Sequence edits in a minibinder against N5-carboxyaminoimidazole ribonucleotide mutase

Target sequence: MEACVDILNEMGIPNEIKVISAHRNPKKLMEYVTGLKDNGTEVVIAGAGGAAALPGAIASWTTLPVIGVPIASSELKGVDSLYSIVQMPPGIPVACVAIGSWGARNAAYFALQILGLKYSDFKEKYENYRSSLNK

Starting binder sequence: SEEEKKRKKERLLEAEERYFEVLSAIAGDDDDDDDEERIVNNKNGRPPVLVAEDRVRISPNATAEQFAELFEAWADFRQAMYDSVQ

The predicted pose of the binder on its target:
């Protein structure tokens, strides 16, 4: 998830990082997540390995958009994480990106795209970034 | 109804707790109970982006039976999620 944060910082997007031990304190996770909207959070990027339930757990307690990043942390090389993230029931979506660093980076760009729908500065930042890549 | 919605949320939390209990039984004992929290680039406003990370890892020695229990608990959790928005 470091690659994600690096891009958020490069683009000047204020962010908060929280390492969550969801398997130890699911109730604490629920209480934290239900408060996010009131604290000004607009997008959640959630990275998890193994049977990667964190993105889905967050999505079940908030209406904010959730971007799931599958982490390669087992002998299955992140395929288990990918399947757990994308297999969400109708009504509780999680957007999923690539396994590992490629996904972590694109989660930051996707968050920038989402914010750009509301904030013209962020819209311009993403458009300028794409222009700098020469299409 | 509000009572039905509340009951579905209670069942959702129960399914979530069961899933994470099953996961904890087959996770490595990297007991990192401390919440780690850092705010980056939050100088003049609220942080619009939360980056959350779960560092739990499944033991390479988990048995097929333990995986089956985990997948069943995950399916129940997903069903409770679906029920909570009906």
């Amino acid at each position: 998830m470091e690659a994600c944060v690096d891009i958020l910082n490069e683009m000047g997007i204020p962010n908060e990082i929280k390492v969550i031990s969801a398997h130890r304190n699911p109730k604490k996770l629920m209480e934290y997540v239900t408060g996010l909207k009131d604290n000004g959070t607009e997008v959640v990027i959630a990275g998890a390995g193994g049977a990667a339930a964190l993105p889905g757990a967050i999505a079940s307690w908030t209406t904010l958009p959730v971007i799931g990043v599958p982490i390669a942390s087992s002998e299955l090389k992140g395929v288990d994480s990918l399947y757990s993230i994308v297999q969400m029931p109708p009504g509780i979506p999680v957007a999923c990106v690539a396994i590992g660093s490629w996904g972590a980076r694109n989660a930051a760009y996707f968050a920038l795209q989402i914010l750009g729908l509301k904030y013209s500065d962020f819209k311009e930042k993403y458009e300028n970034y794409r222009s700098s890549l020469n299409k | 109804s509000e009572e039905e919605k509340k009951r579905k949320k209670e069942r959702l939390l129960e399914a979530e707790e069961r899933y994470f209990e099953v996961l904890s039984a087959i996770a490595g004992d990297d007991d990192d109970d401390d919440d780690e929290e850092r705010i980056v680039n939050n100088k003049n406003g609220r942080p619009p982006v939360l980056v959350a990370e779960d560092r739990v890892r499944i033991s390479p020695n988990a048995t097929a039976e333990q995986f089956a229990e985990l997948f069943e608990a995950w399916a129940d959790f997903r069903q409770a999620m679906y029920d909570s928005v009906q």

The site on the target, N5-carboxyaminoimidazole ribonucleotide mutase, includes strands N15–I20 and V43–G47, helical residues such as P26, M30, A57 and W61, and loops around H23, A51 and P89. The binder has 86 residues. All structures and binding effects described here are computer predictions, not measurements. Each trial edits the parent sequence, meaning the best binder so far, and is compared with it.

Trial 1 makes S24T in binder helix 1 and is expected to make little difference. The starting design has no reliable placement on the target, and the threonine only grazes target H23 and R24, so its extra methyl group appears to add little. S24 stays.

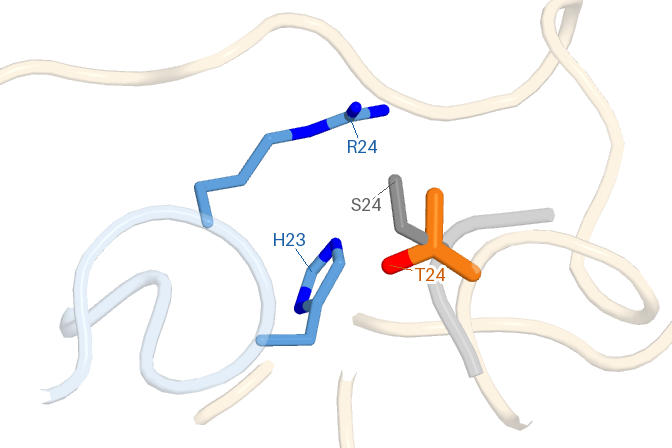
S24T is shown near target H23 and R24, with the old side chain gray, the new one orange and target residues blue. In every panel, a dashed line is a polar contact in that particular model; the discussion ignores those that don't recur across predictions.

Trial 2 combines E16F in helix 1 with L50V in strand 2, and the modelled interface improves. The binder now takes a defined position. Its F16 lies against target P26, L29, M30, A57 and W61, a nonpolar patch that plausibly suits a phenyl ring better than a carboxylate. Binder V50, a residue type common in strands, touches target Y32 and T41 and forms backbone hydrogen bonds with V43 and I45. The two contributions cannot be separated, and both edits are carried forward.

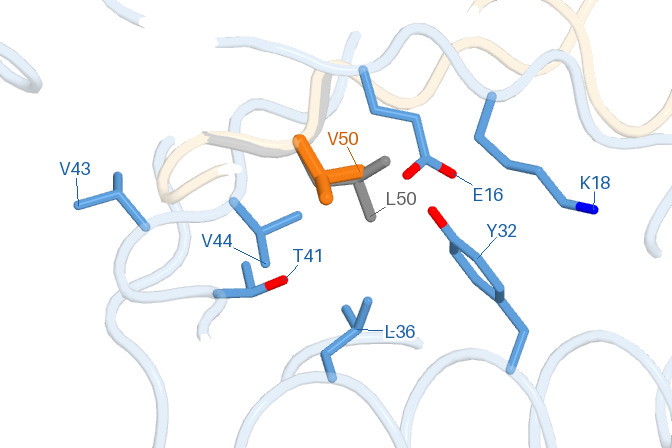
L50V is shown with target Y32, L36, T41 and V43.

In trial 3, the loop edit E36D leaves the modelled interface about as good as before. The glutamate only brushes target K18 and V19, and the shorter aspartate makes no lasting contact. A backbone hydrogen bond between binder R38 and target I17 also disappears, at no evident cost. The parent sequence is unchanged.

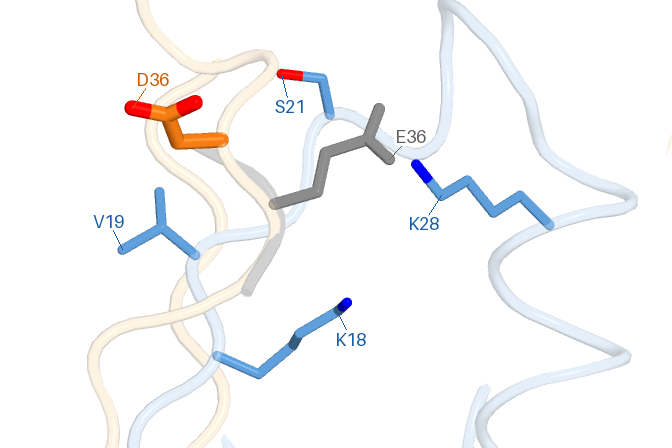
E36D is shown with target K18, V19, S21 and K28.

Trial 4 places M81Y in helix 2, which is expected to hurt. The methionine fits among target G56, S60, M88, P89 and I92, whereas the tyrosine variant cannot be placed with confidence. A rigid ring with a polar tip probably fits this space less well than a flexible nonpolar chain. M81 is retained.

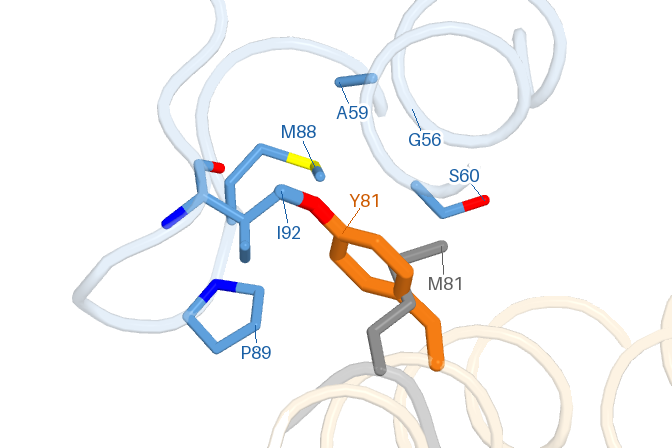
M81Y is shown among target G56, S60, M88, P89 and I92.

With R55S in a loop and F77Y in helix 2, the modelled interface deteriorates in trial 5. In the parent sequence, R55 rests on target V19 and F77 on target A57 and S60, but the variant has no dependable binding position. Shortening the arginine may remove useful packing, or the added hydroxyl may be hard to bury against the target helix. Neither edit is kept.

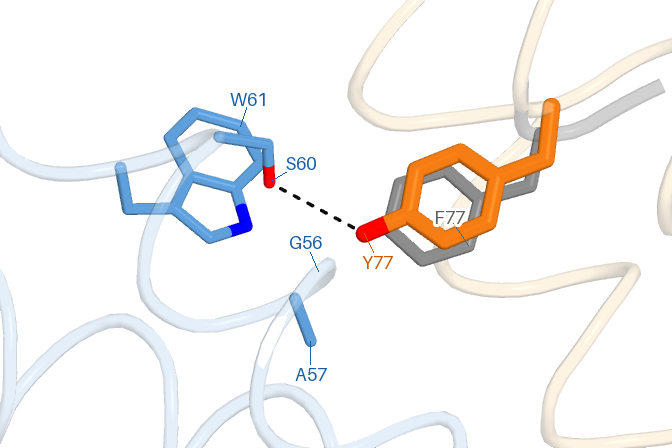
F77Y is shown beside target G56, A57, S60 and W61.

Trial 6 tests the loop edit P47Y, with an essentially neutral predicted effect. Tyrosine covers target P14, N15 and E16 as proline does, but the backbone hydrogen bond to target T41 is lost. Binder P48 gains contact with target L115, while binder R46 loses its salt bridge to target E16 and its contact with N39. These shifts may offset one another, and P47 stays.

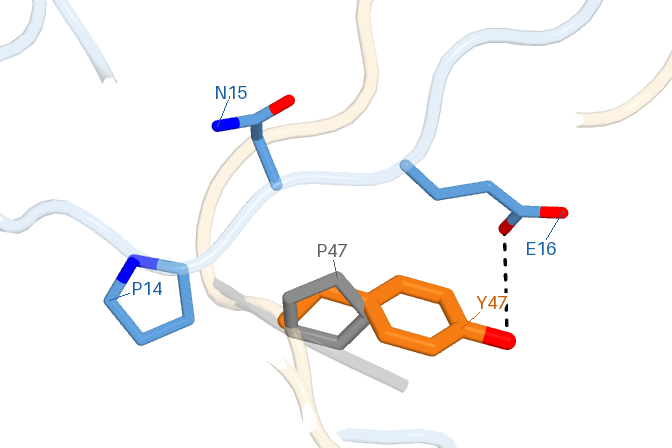
P47Y is shown against target P14, N15 and E16.

Trial 7 pairs F20P in helix 1 with E37I in strand 1, a combination expected to hurt. Binder F20 contacts target A22, H23, P26 and A57, and binder E37 forms a salt bridge with target K18. After the edits, no clear placement remains. Proline removes the aromatic surface and tends to break helices, while isoleucine removes the charge, so either could be responsible. Both are dropped.

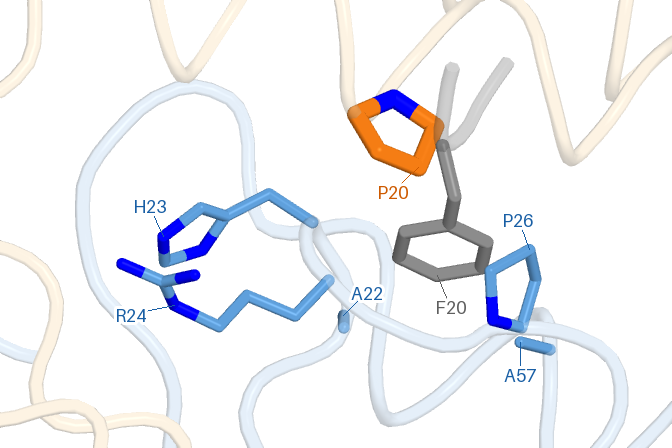
F20P is shown with target A22, H23, P26 and A57.

Trial 8 introduces P48N and V49K where a loop enters strand 2, and the modelled interface deteriorates sharply. In the parent sequence, the P48 backbone pairs with target E42 and V43. Binder V49 pairs with the backbone of target E16 and sets its side chain against L8, I13 and I45. The variant has no reliable placement. A lysine charge among these nonpolar residues is a likely cause, although the edits are not tested separately, and neither is kept.

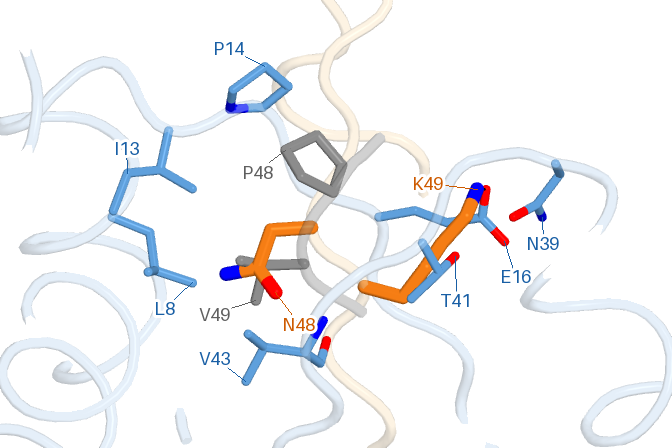
V49K and P48N are shown with target L8, I13, P14, E16 and V43.

In trial 9, E17K in helix 1 and R78E in helix 2 are together expected to hurt. Binder E17 only skims target P26 and K27, as binder R78 does target Q87 and P89, yet reversing both charges leaves the binder's position uncertain. Repulsion between the new lysine and target K27 is possible, but such light contacts do not fully explain the result. The parent sequence stands.

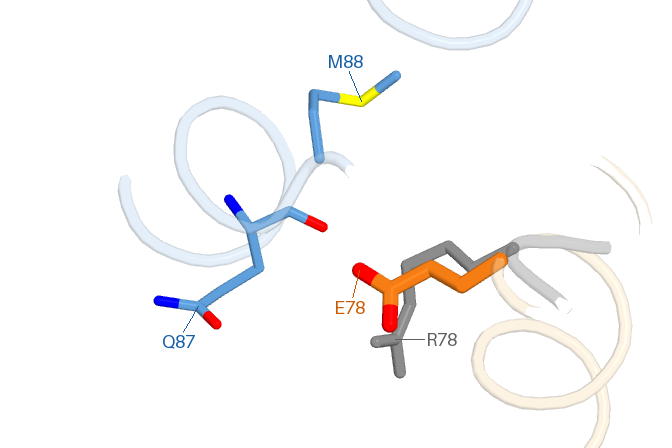
R78E is shown near target Q87 and M88.

Trial 10 makes the loop edit D34G, which is expected neither to help nor to hurt appreciably. Neither residue holds a steady contact with the target. Elsewhere, binder Y19 gains a hydrogen bond to the backbone of target A51 as binder L23 loses contact with that residue. D34 remains.

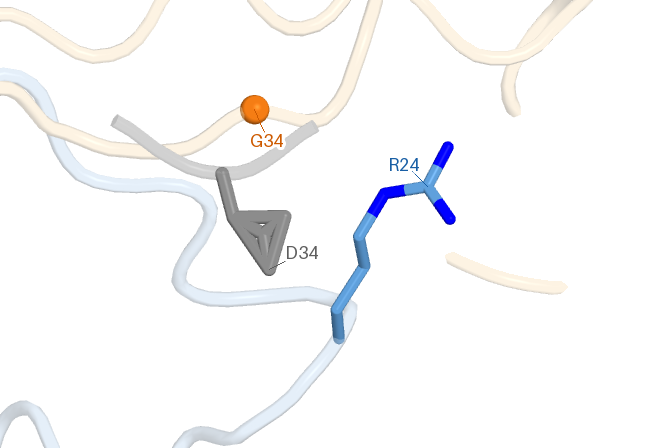
D34G is shown with target R24.

Trial 11 combines E17L in helix 1 with the loop edit P48Q, and the modelled interface improves greatly. Leucine settles onto target P26 and K27, which glutamate only skims, plausibly using the proline ring and the hydrocarbon part of the lysine. Binder Q48 keeps the backbone pairing with target E42 and V43, extends it to P14 and adds a hydrogen bond to E42. Unlike proline, glutamine has a backbone NH to donate, which may allow this fuller pairing.

Binder Y19 and S24 also gain hydrogen bonds to the target backbone at A53 and H23, respectively, and binder F20 reaches target L29. The losses include the salt bridge from binder R46 to target E16. Neither edit can be credited alone, and both enter the parent sequence.

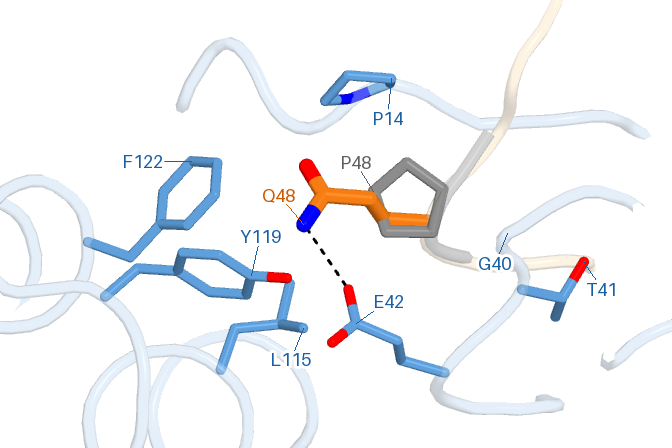
P48Q is shown with target P14, T41, E42 and L115.

Trial 12 makes the loop edits N42D and D54W, which are expected to hurt substantially. Binder position 42 touches target P14 either way. Binder D54 hydrogen-bonds to target H23 and the backbone of A22 and H23, whereas tryptophan gives up these bonds and lies against target I20, A48, A53 and L54. Binder L12 and L13 also lose target W61, and binder F16 loses target M30, suggesting that the bulky ring may displace helix 1. The edits are discarded.

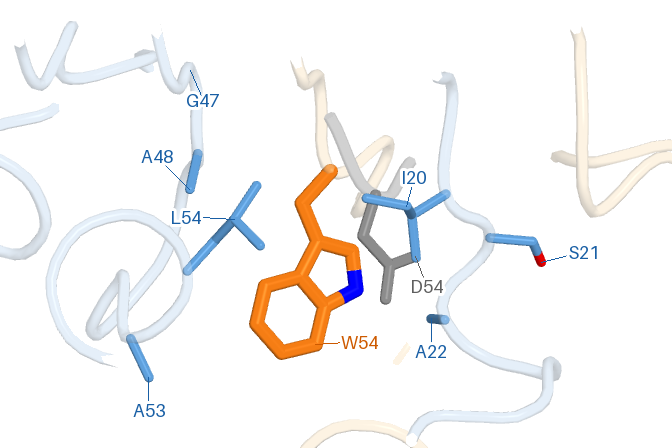
D54W is shown among target I20, A22, A48, A53 and L54.

After L17K in helix 1 and V50A in strand 2, the modelled interface deteriorates markedly in trial 13. Lysine loses the leucine's contacts with target P26 and K27, perhaps through charge repulsion. Alanine preserves the backbone pairing but touches target L36 in place of Y32 and T41, and probably fills the space less well. Binder F16 and F20 also lose target M30 and P26, respectively. L17 and V50 are retained.

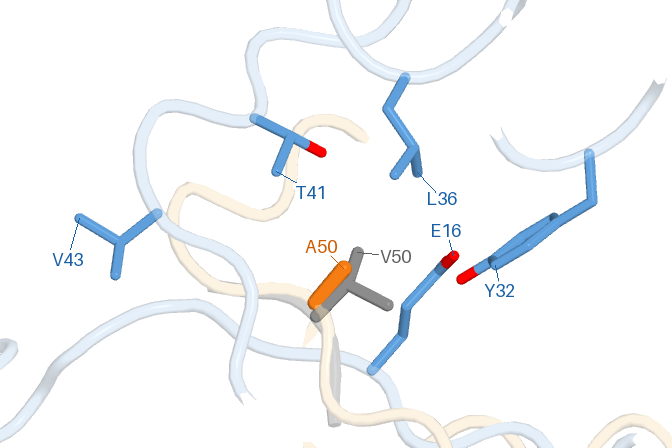
V50A is shown with target Y32, L36, T41 and V43.

Trial 14 makes the single loop edit N42A, which is expected to help. Both side chains lie against target P14, so the contacts do not explain the gain. A small nonpolar group may simply be easier to place beside a proline ring than a polar one. A42 joins the parent sequence.

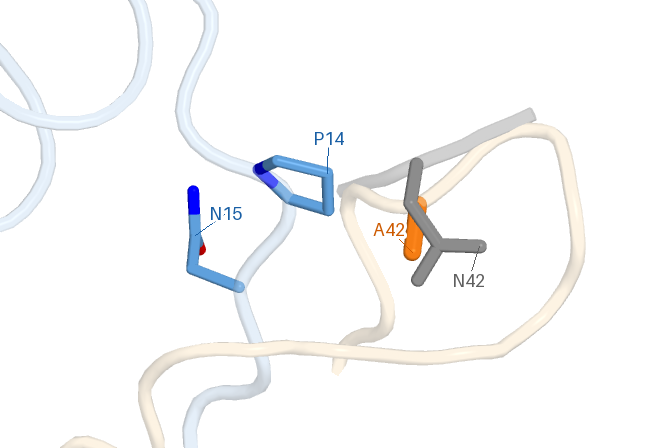
N42A is shown beside target P14 and N15.

In trial 15, the loop edits D33E and E36K cause the modelled interface to deteriorate. Binder D33 forms a salt bridge with target R24, which the longer glutamate loses despite its equal charge. In the current parent sequence, E36 touches target I20, hydrogen-bonds to the S21 backbone and forms a salt bridge with K28, whereas lysine merely grazes target V19. Losing these charge pairs probably accounts for the result, and neither edit is kept.

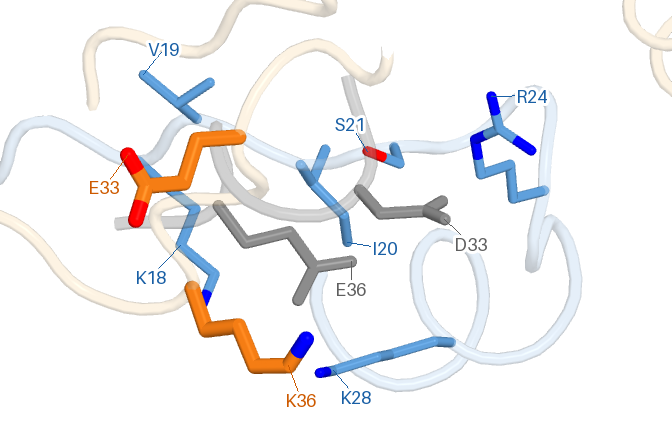
E36K and D33E are shown with target V19, I20, S21, R24 and K28.

Trial 16 pairs F16Y in helix 1 with the loop edit D54Q and is expected to hurt. Tyrosine keeps most of the ring's contacts and hydrogen-bonds to the backbone of target P26 and M30, but loses L29. Glutamine touches target L54 and lacks the aspartate's bonds to A22 and H23. Binder S24 also loses its bond to target H23. New hydrogen bonds, including those to target R24, apparently do not compensate, and both edits are dropped.

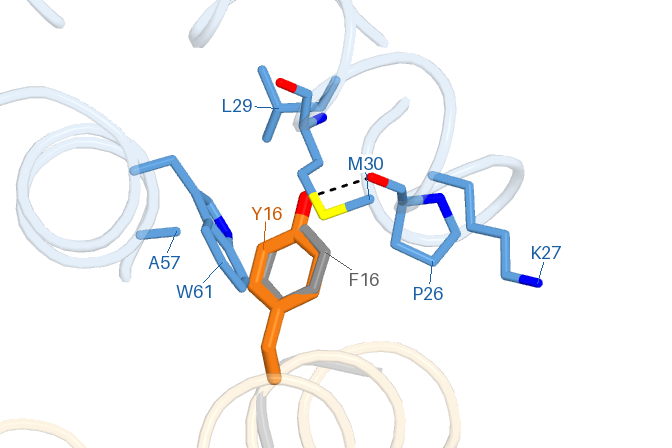
F16Y is shown among target P26, L29, M30, A57 and W61.

The best design is the parent sequence from trial 14, carrying E16F, L50V, E17L, P48Q and N42A. Its interface is confidently modelled and is predicted to be far better than that of the starting design.

Final binder sequence: SEEEKKRKKERLLEAFLRYFEVLSAIAGDDDDDDDEERIVNAKNGRPQVVVAEDRVRISPNATAEQFAELFEAWADFRQAMYDSVQ

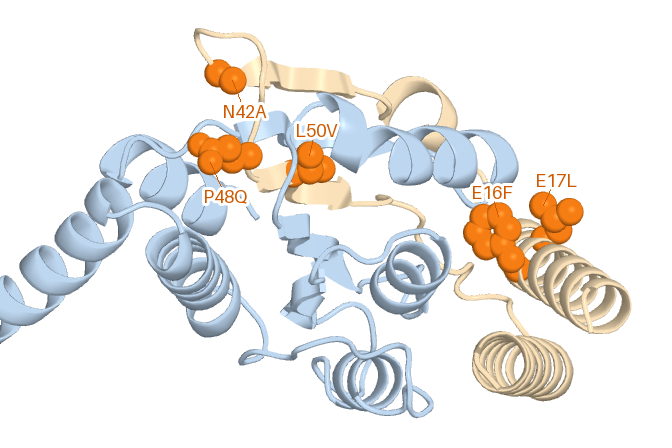
The final complex is shown with the target pale blue, the binder pale orange and side chains that differ from the start as orange spheres.

Against this target, the predictions favor a binder that combines nonpolar helix faces with backbone pairing along the target's strands. Helix 1 does best with phenylalanine at 16 and 20 and leucine at 17, covering the target surface from P26 to M30 together with A57 and W61. Helix 2 contributes F77 and the flexible M81 near target S60. Binder residues 37–41 and 48–53 supply the backbone pairing, with glutamine favored at 48, valine at 49 and 50, and alanine at nearby position 42. Acidic side chains suit the polar part of the site, with binder D33 facing target R24, E36 facing target K28, and D54 facing target A22 and H23.

The predictions disfavor tyrosine at binder position 81. On the less direct evidence of paired edits, they also argue against lysine at 17, 36 or 49, tyrosine at 16 or 77, proline at 20, alanine at 50 and larger uncharged residues at 54.